# Minibinder substitutions against a DUF1203 domain-containing protein

The target, a DUF1203 domain-containing protein from Arthrodermataceae: MQIIPLPAPVEVNQPSTIRSTITPTFGCAPCRRCLKNAALDEDVLLISYNPFLPENRDTPYSGAGPIFLHANECPWFVDSDDSDLGIPPQFHNRSLTARAYDAGNMMVWSKVVEGAKLMETLEREVFDDLELEVEYVHVHYTGPGCFAFKVIEEDYLMLK

The starting design, a 64-residue minibinder: SKDEAFLARAQEIYDEAKAKGKFTTFTQDAMVLVQQFVVKHPDNEEAKELLAQYEEFYKAWLAQ

In silico complex, binder last:
């Protein structure tokens, strides 16, 4: 399994885009490019983003929602040898909602999962389940519902 | 090597998408994986060139 962070470039010049500088009282602002919380004094954008684009507008599940992004360039998230449990540590104590979609972009499985158990659960219940025809998984923060990242199979490009 | 096989496949995906004139969700996923590859392999000039090709195509697609 592999994590797909926010693609770049993304359209940030939207009428609804909000720019903020992180202060001690700001709260969490997790960037979707690097998958790290923005640090004190960093600038962030809050943008409207639809994870079903560029082509999947015809599904009833298609829709835009808010995501944070570093205003200044940051590196894309990469899986590292230090990534315990297969995801960034910032997710480990968070409640996440995983939504699995088929090739027709219809939801065929969903679960609320503790972040520390996300990748184990997806492997066992989604990608190793030969009867569940899943193309990709969207992961959201439970509660606010914001899109976090996408998960696909390790060999996804090679097999298609 | 695994890296060479990945880049060859990512190049093939780009070439097919460009020939069809269609940037799909699959094309976008490939672009992000190339972006991640470049982060892990900053000395790989072939990968950086391929990433630039993907990004140019994506920008042109968004402008339509």

The binder's second helix lay across the site, meeting the target's N-terminal segment (Q2 to A8), its W76–V78 loop, K150 and the loop around E55. The first helix faced the target's C-terminal end, Y156 to K160, and the third reached target P9 and P54. All structures and changes in binding described here were predicted by computation, and none was observed experimentally.

## The target's two ends and the W76 loop

Trial 1 combined F26M, Q35N and K59L in the binder and was predicted to be damaging. Methionine kept the phenylalanine's contacts with target Y156 and K160 but missed L157. The shorter N35 still lay against target W76, without the hydrogen bonds to that residue and the A8 backbone. L59 met target P9 as lysine had. The starting design remained the best design so far.

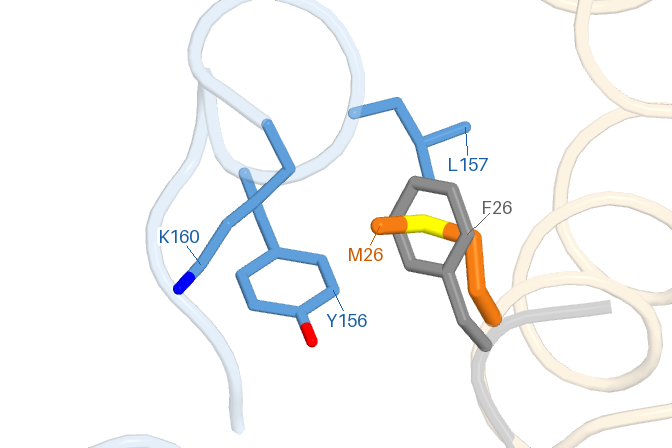
F26M beside target Y156, L157 and K160, with the old side chain in gray, the new one in orange and target residues in blue. Each close-up shows one of several predicted models, with close polar atoms joined by dashes; the text counts only contacts that most of the models share.

With F6D, R9Q, A30Q and L33M in trial 2, the modelled interface deteriorated severely. The binder could no longer be placed reliably, so its new contacts were unknown. All four original residues had touched target L157, F6 only faintly. Adding polar groups around this leucine plausibly spoiled a hydrophobic patch.

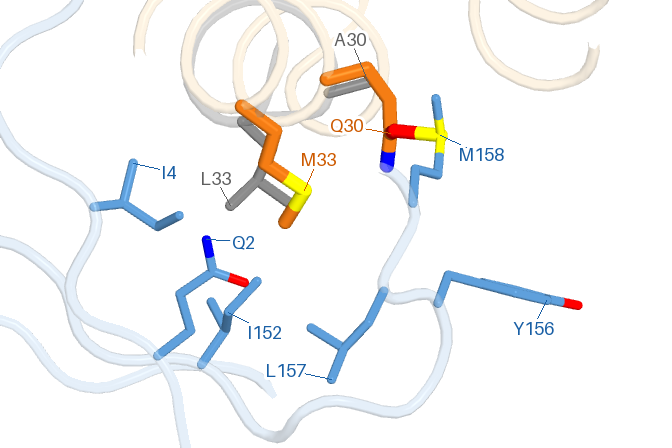
L33M and A30Q near target Q2, I4, Y156 and L157.

Trial 3, with I13M, F26Y and E55Y, was expected to give a weaker binder. M13 preserved the contact with target L157, and binder Y55 the one with target P9. Y26 gained a hydrogen bond to target E135 but, like methionine before it, lost L157. Phenylalanine may fit this pocket better, although neither replacement was tested alone.

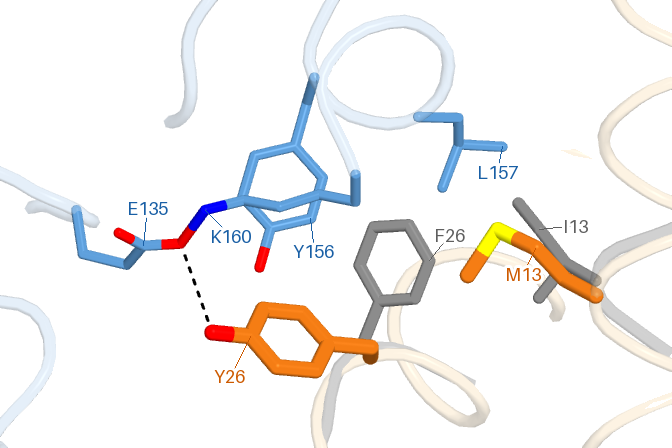
F26Y and I13M with target E135, Y156, L157 and K160.

F6M, R9G and K40R, in trial 4, were predicted to be highly damaging. Binder R9 had lain against target L157 and M158 and hydrogen-bonded to the backbone of L157 and K160. Glycine did none of this, and it also tends to destabilize helices. M6 only grazed target M158, while R40 retained the contact with target V78.

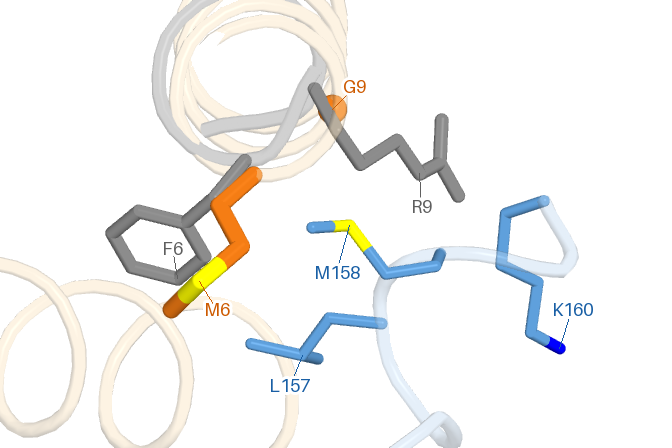
R9G and F6M beside target L157, M158 and K160.

The substitutions of trial 5 were A5V, Q35M and Q36Y, and the modelled interface deteriorated. Binder Q36 had bridged the backbones of target I3 and F77, a job suited to an amide that both donates and accepts hydrogen bonds. Tyrosine bonded to the target's P5 backbone instead. M35 kept only the packing against target W76, and V5's closer contact with target M158 evidently did not compensate.

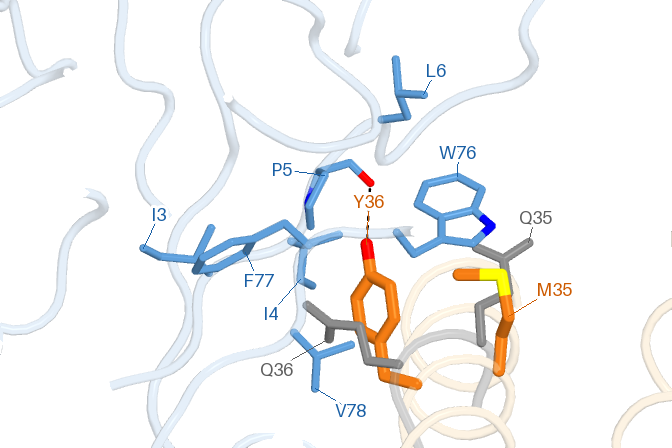
Q36Y and Q35M among target I3, P5, W76, F77 and V78.

Trial 6 introduced Q28K, D29S and V39D, giving what was expected to be a weaker binder. Serine reduced the salt bridge with target K150 to a hydrogen bond, though it added packing on I4 and I152. K28 exchanged target P54 for E55, and the charged D39 gave up the nonpolar contact with target V78. The binder shifted, and its R9 traded both backbone hydrogen bonds for a salt bridge with target E154.

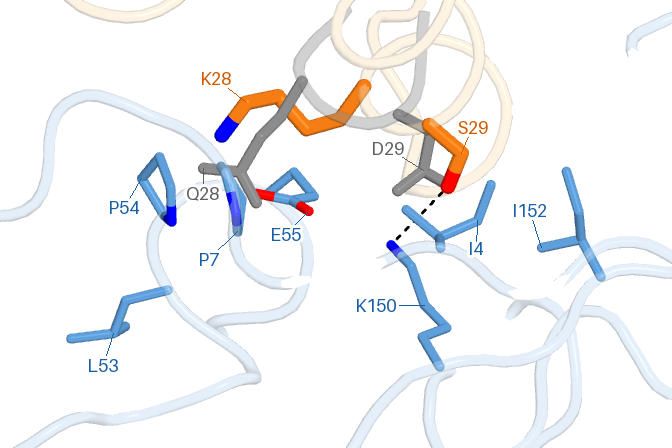
Q28K and D29S near target I4, P7, E55 and K150.

## The E55 loop and the N-terminal prolines

Trial 7 brought K20Q, T25Q and W61Y, which together were predicted to be advantageous. Binder T25 had hydrogen-bonded to target E55 and N56, whereas the longer glutamine rested on P54 and reached N105. Y61 stayed on target P54, and position 20 remained without a lasting contact. Binder Y58 and L62 also gained contacts at target P7 and P9, so the benefit may partly reflect a better-seated third helix. All three substitutions were carried forward in the new best design so far.

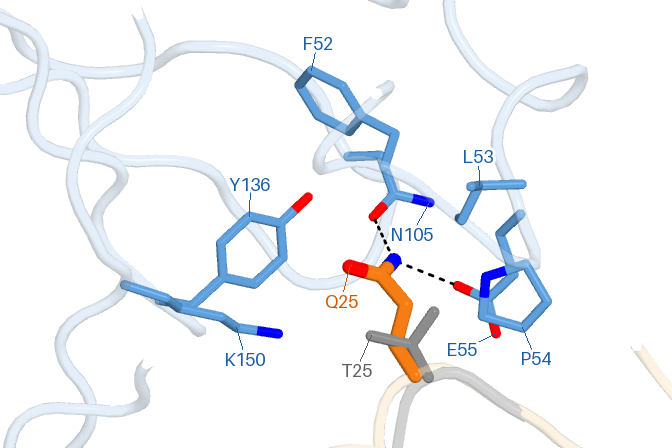
T25Q with target P54, E55, N105 and their neighbours.

In trial 8, V32F, V39K, Y58M and Y61W made the modelled interface deteriorate sharply. The bulky F32 touched target W76 in place of P7, and K39, like aspartate earlier, lost target V78. M58 retained only target P9, dropping the tyrosine's contacts with P7 and A8 and its backbone hydrogen bond. W61 still met target P54. The damage could not be assigned to one substitution.

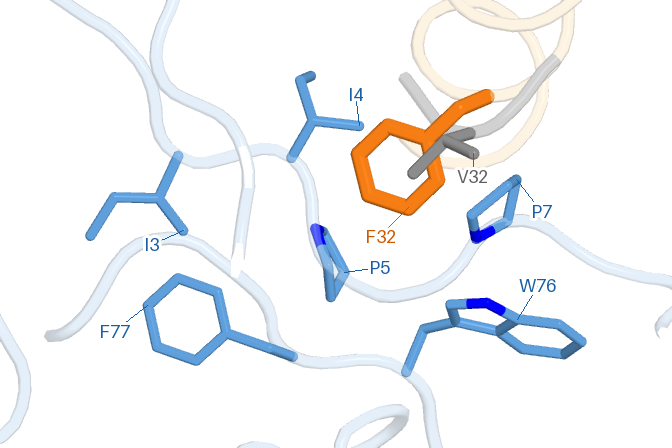
V32F beside target I4, P5, P7 and W76.

A much weaker binder was expected from trial 9, which made D15E, Q25G and A52K. Positions 15 and 52 had no persistent target contact before or after, pointing to position 25 as the likeliest cause. Glycine lost target P54 and N105, offering only a hydrogen bond from its backbone to target E55, and may have loosened the start of the second helix.

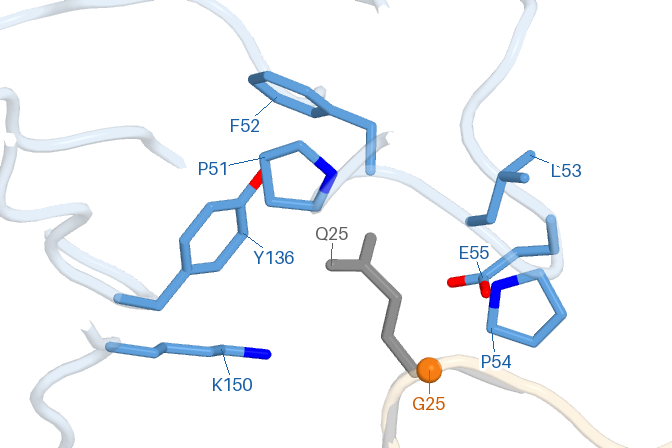
Q25G near target F52, L53, P54 and E55.

Trial 10 tested M31I, L33N, Q35Y and Q36V, a set predicted to be very damaging. N33 hydrogen-bonded to target Q2 but lost the leucine's hydrophobic contact with I4. V36, lacking an amide, could not bond to the target's I3 and F77 backbones. I31 and Y35 both lay against target W76, but this nonpolar contact apparently could not offset the losses.

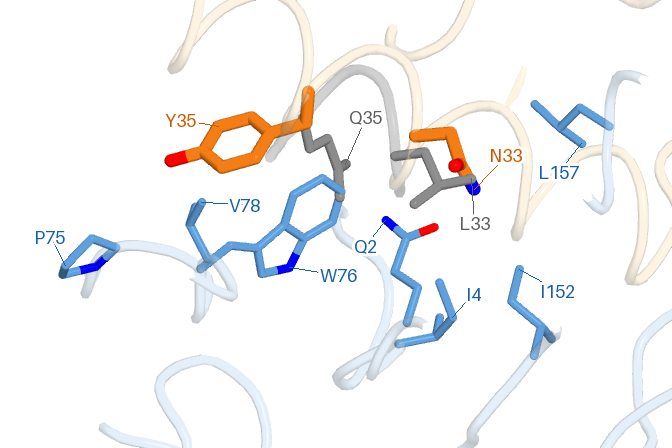
L33N and Q35Y near target Q2, I4, W76, V78 and L157.

Q25E, Q35M and K59I followed in trial 11, and the modelled interface deteriorated greatly. E25 left target P54 and N105 for hydrogen bonds to N56 and the L53 backbone, plus a salt bridge with K150. It may have competed for that lysine with binder D29, which lost its packing there. M35 lacked the glutamine's hydrogen bonds, I59 came away from target P9, and binder Q36 lost its bond to target I3.

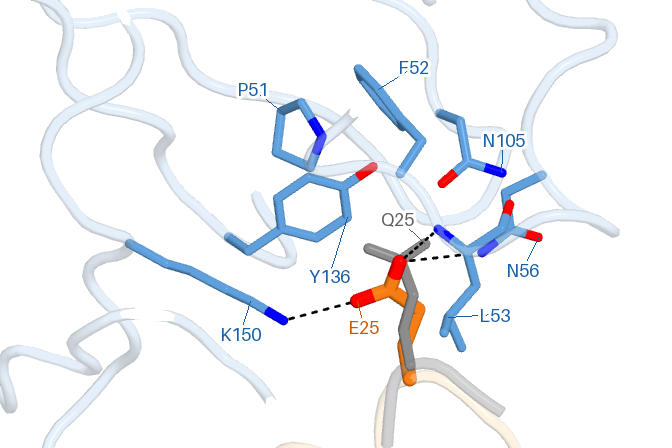
Q25E with target L53, N56, N105 and K150.

Trial 12, comprising A5L, R9D, Q25K and Y58W, was predicted to be damaging. K25 formed a salt bridge with target E55 and reached E135 and Y136, while W58 kept the hydrogen bond to the target's P9 backbone. However, D9 lost the arginine's hold on the target's C-terminal end, and L5 made no lasting contact. A short, acidic side chain is poorly suited to bonding with backbone carbonyls, which may explain the result.

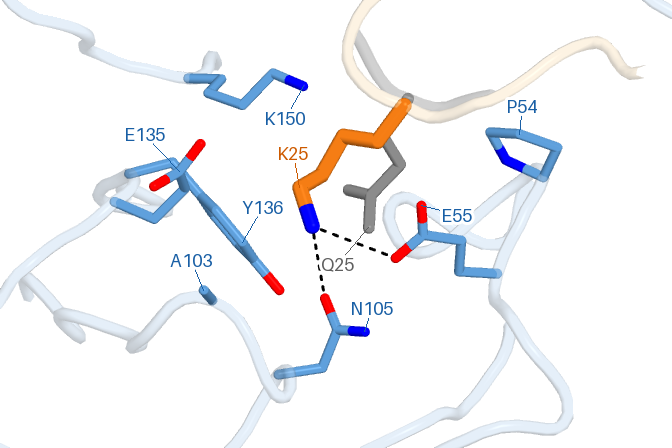
Q25K among target E55, E135, Y136 and K150.

With D3N, Q25R, K40R and Y58V, trial 13 was expected to yield a stronger binder. R25 formed salt bridges with target E55 and E135 and hydrogen bonds to N105 and the A103 backbone, despite lying near the positive K150. R40 stayed on target V78, and position 3 remained out of steady contact. V58 touched only target P9, so the tyrosine's wider contacts appeared dispensable here. The arginine's network was a plausible source of the gain, and all four substitutions entered the best design so far.

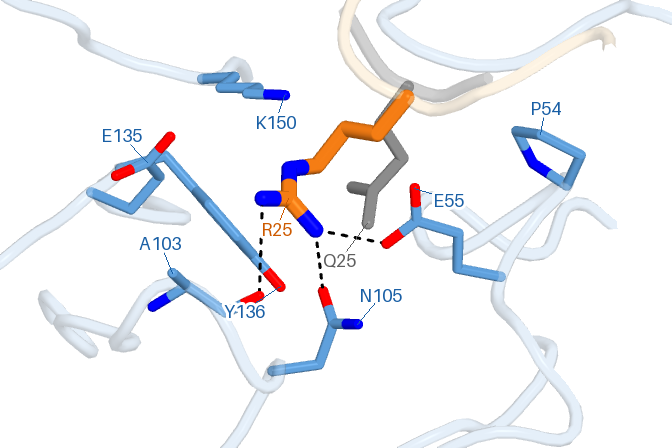
Q25R among target E55, A103, N105, E135 and K150.

## The C-terminal end and the second helix

Trial 14 made A5G, R9L and R40Y, and was predicted to be severely damaging. Leucine preserved the packing against target L157 and M158 but could not supply the hydrogen bonds to the L157 and K160 backbones, suggesting that position 9 needed more than hydrophobic bulk. G5 lost a faint contact with target M158. Y40 kept target V78 and added a hydrogen bond to the D79 backbone.

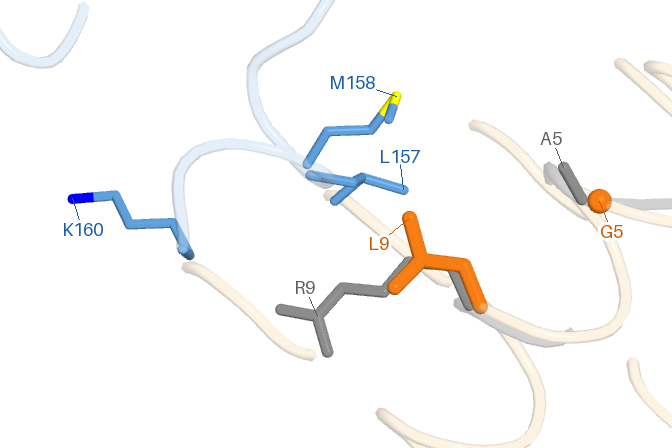
R9L and A5G beside target L157, M158 and K160.

The modelled interface deteriorated heavily in trial 15, after R9M, T24V, Q28I and L33V. M9, like leucine, packed without the arginine's hydrogen bonds. The shorter V33 scarcely reached target I4 and lost L157, I28 moved from target A8 and P9 toward P54 and E55, and V24 remained peripheral. The binder shifted, separating its R25 from target E55 and bringing its D29 close to that like charge.

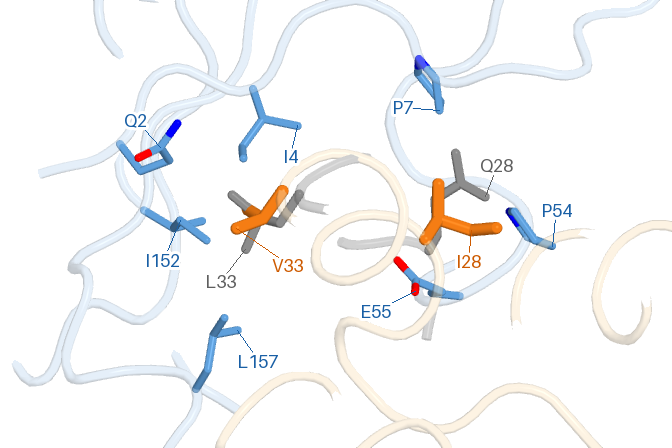
Q28I and L33V near target I4, P7, P54, E55 and L157.

Trial 16 combined Q11R, R25Q and Q35A and was predicted to be advantageous, so all three were kept. Q25 gave up the salt bridges but hydrogen-bonded to target E55, N105 and the F52 backbone. A neutral amide may have helped by avoiding repulsion from target K150. A35 touched target W76 just as glutamine had, the latter's hydrogen bonds having already gone. Position 11 made no steady contact either way.

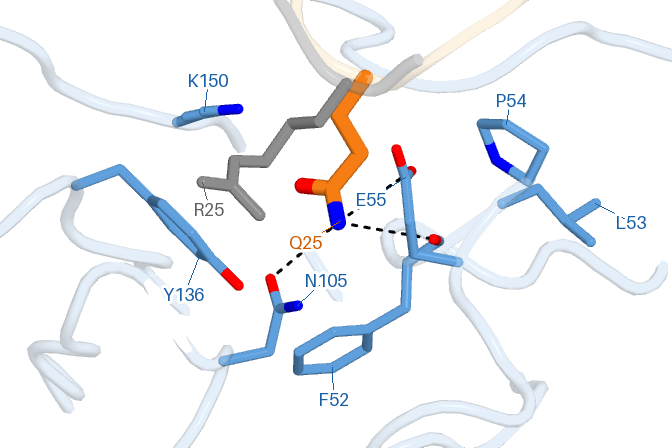
R25Q with target F52, E55, N105 and K150.

## The whole interface

The best design overall came from trial 16 and was expected to be a much stronger binder than the starting design, with a confidently modelled interface. It carried D3N, Q11R, K20Q, T25Q, Q35A, K40R, Y58V and W61Y.

Its sequence: SKNEAFLARAREIYDEAKAQGKFTQFTQDAMVLVAQFVVRHPDNEEAKELLAQYEEFVKAYLAQ

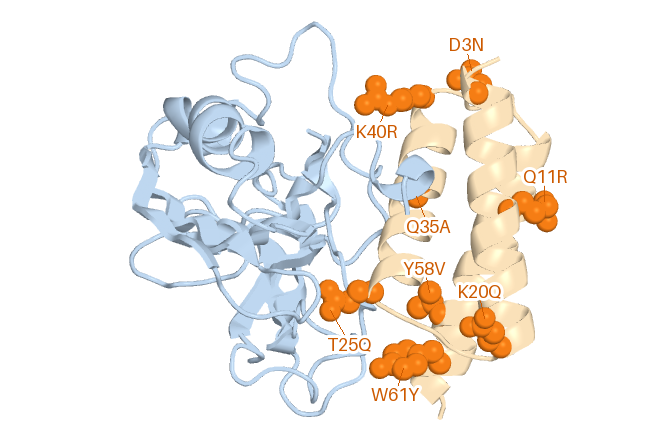
The final complex, with the target in pale blue, the binder in pale orange and side chains that differ from the start as orange spheres.

Because substitutions always came in groups, individual preferences remain inferences. The predictions favored arginine at binder position 9, bonding to the target's C-terminal backbone, with I13, F26, A30 and L33 forming a hydrophobic surface around target L157. Along the second helix, they favored Q28 against target P7 to P9, D29 paired with target K150, and Q36 bridging the target's I3 and F77 backbones. Compact nonpolar residues suited binder positions 32, 35 and 39, facing target I4, W76 and V78.

At binder position 25, the predictions favored a long polar side chain reaching target N105, with glutamine in the best design and arginine also viable. Binder V58, Y61 and L62 covered target P9 and P54. They disfavored designs that replaced binder R9 or Q36, shortened L33, charged position 39, or put glycine or an acid at position 25, even when new contacts appeared elsewhere.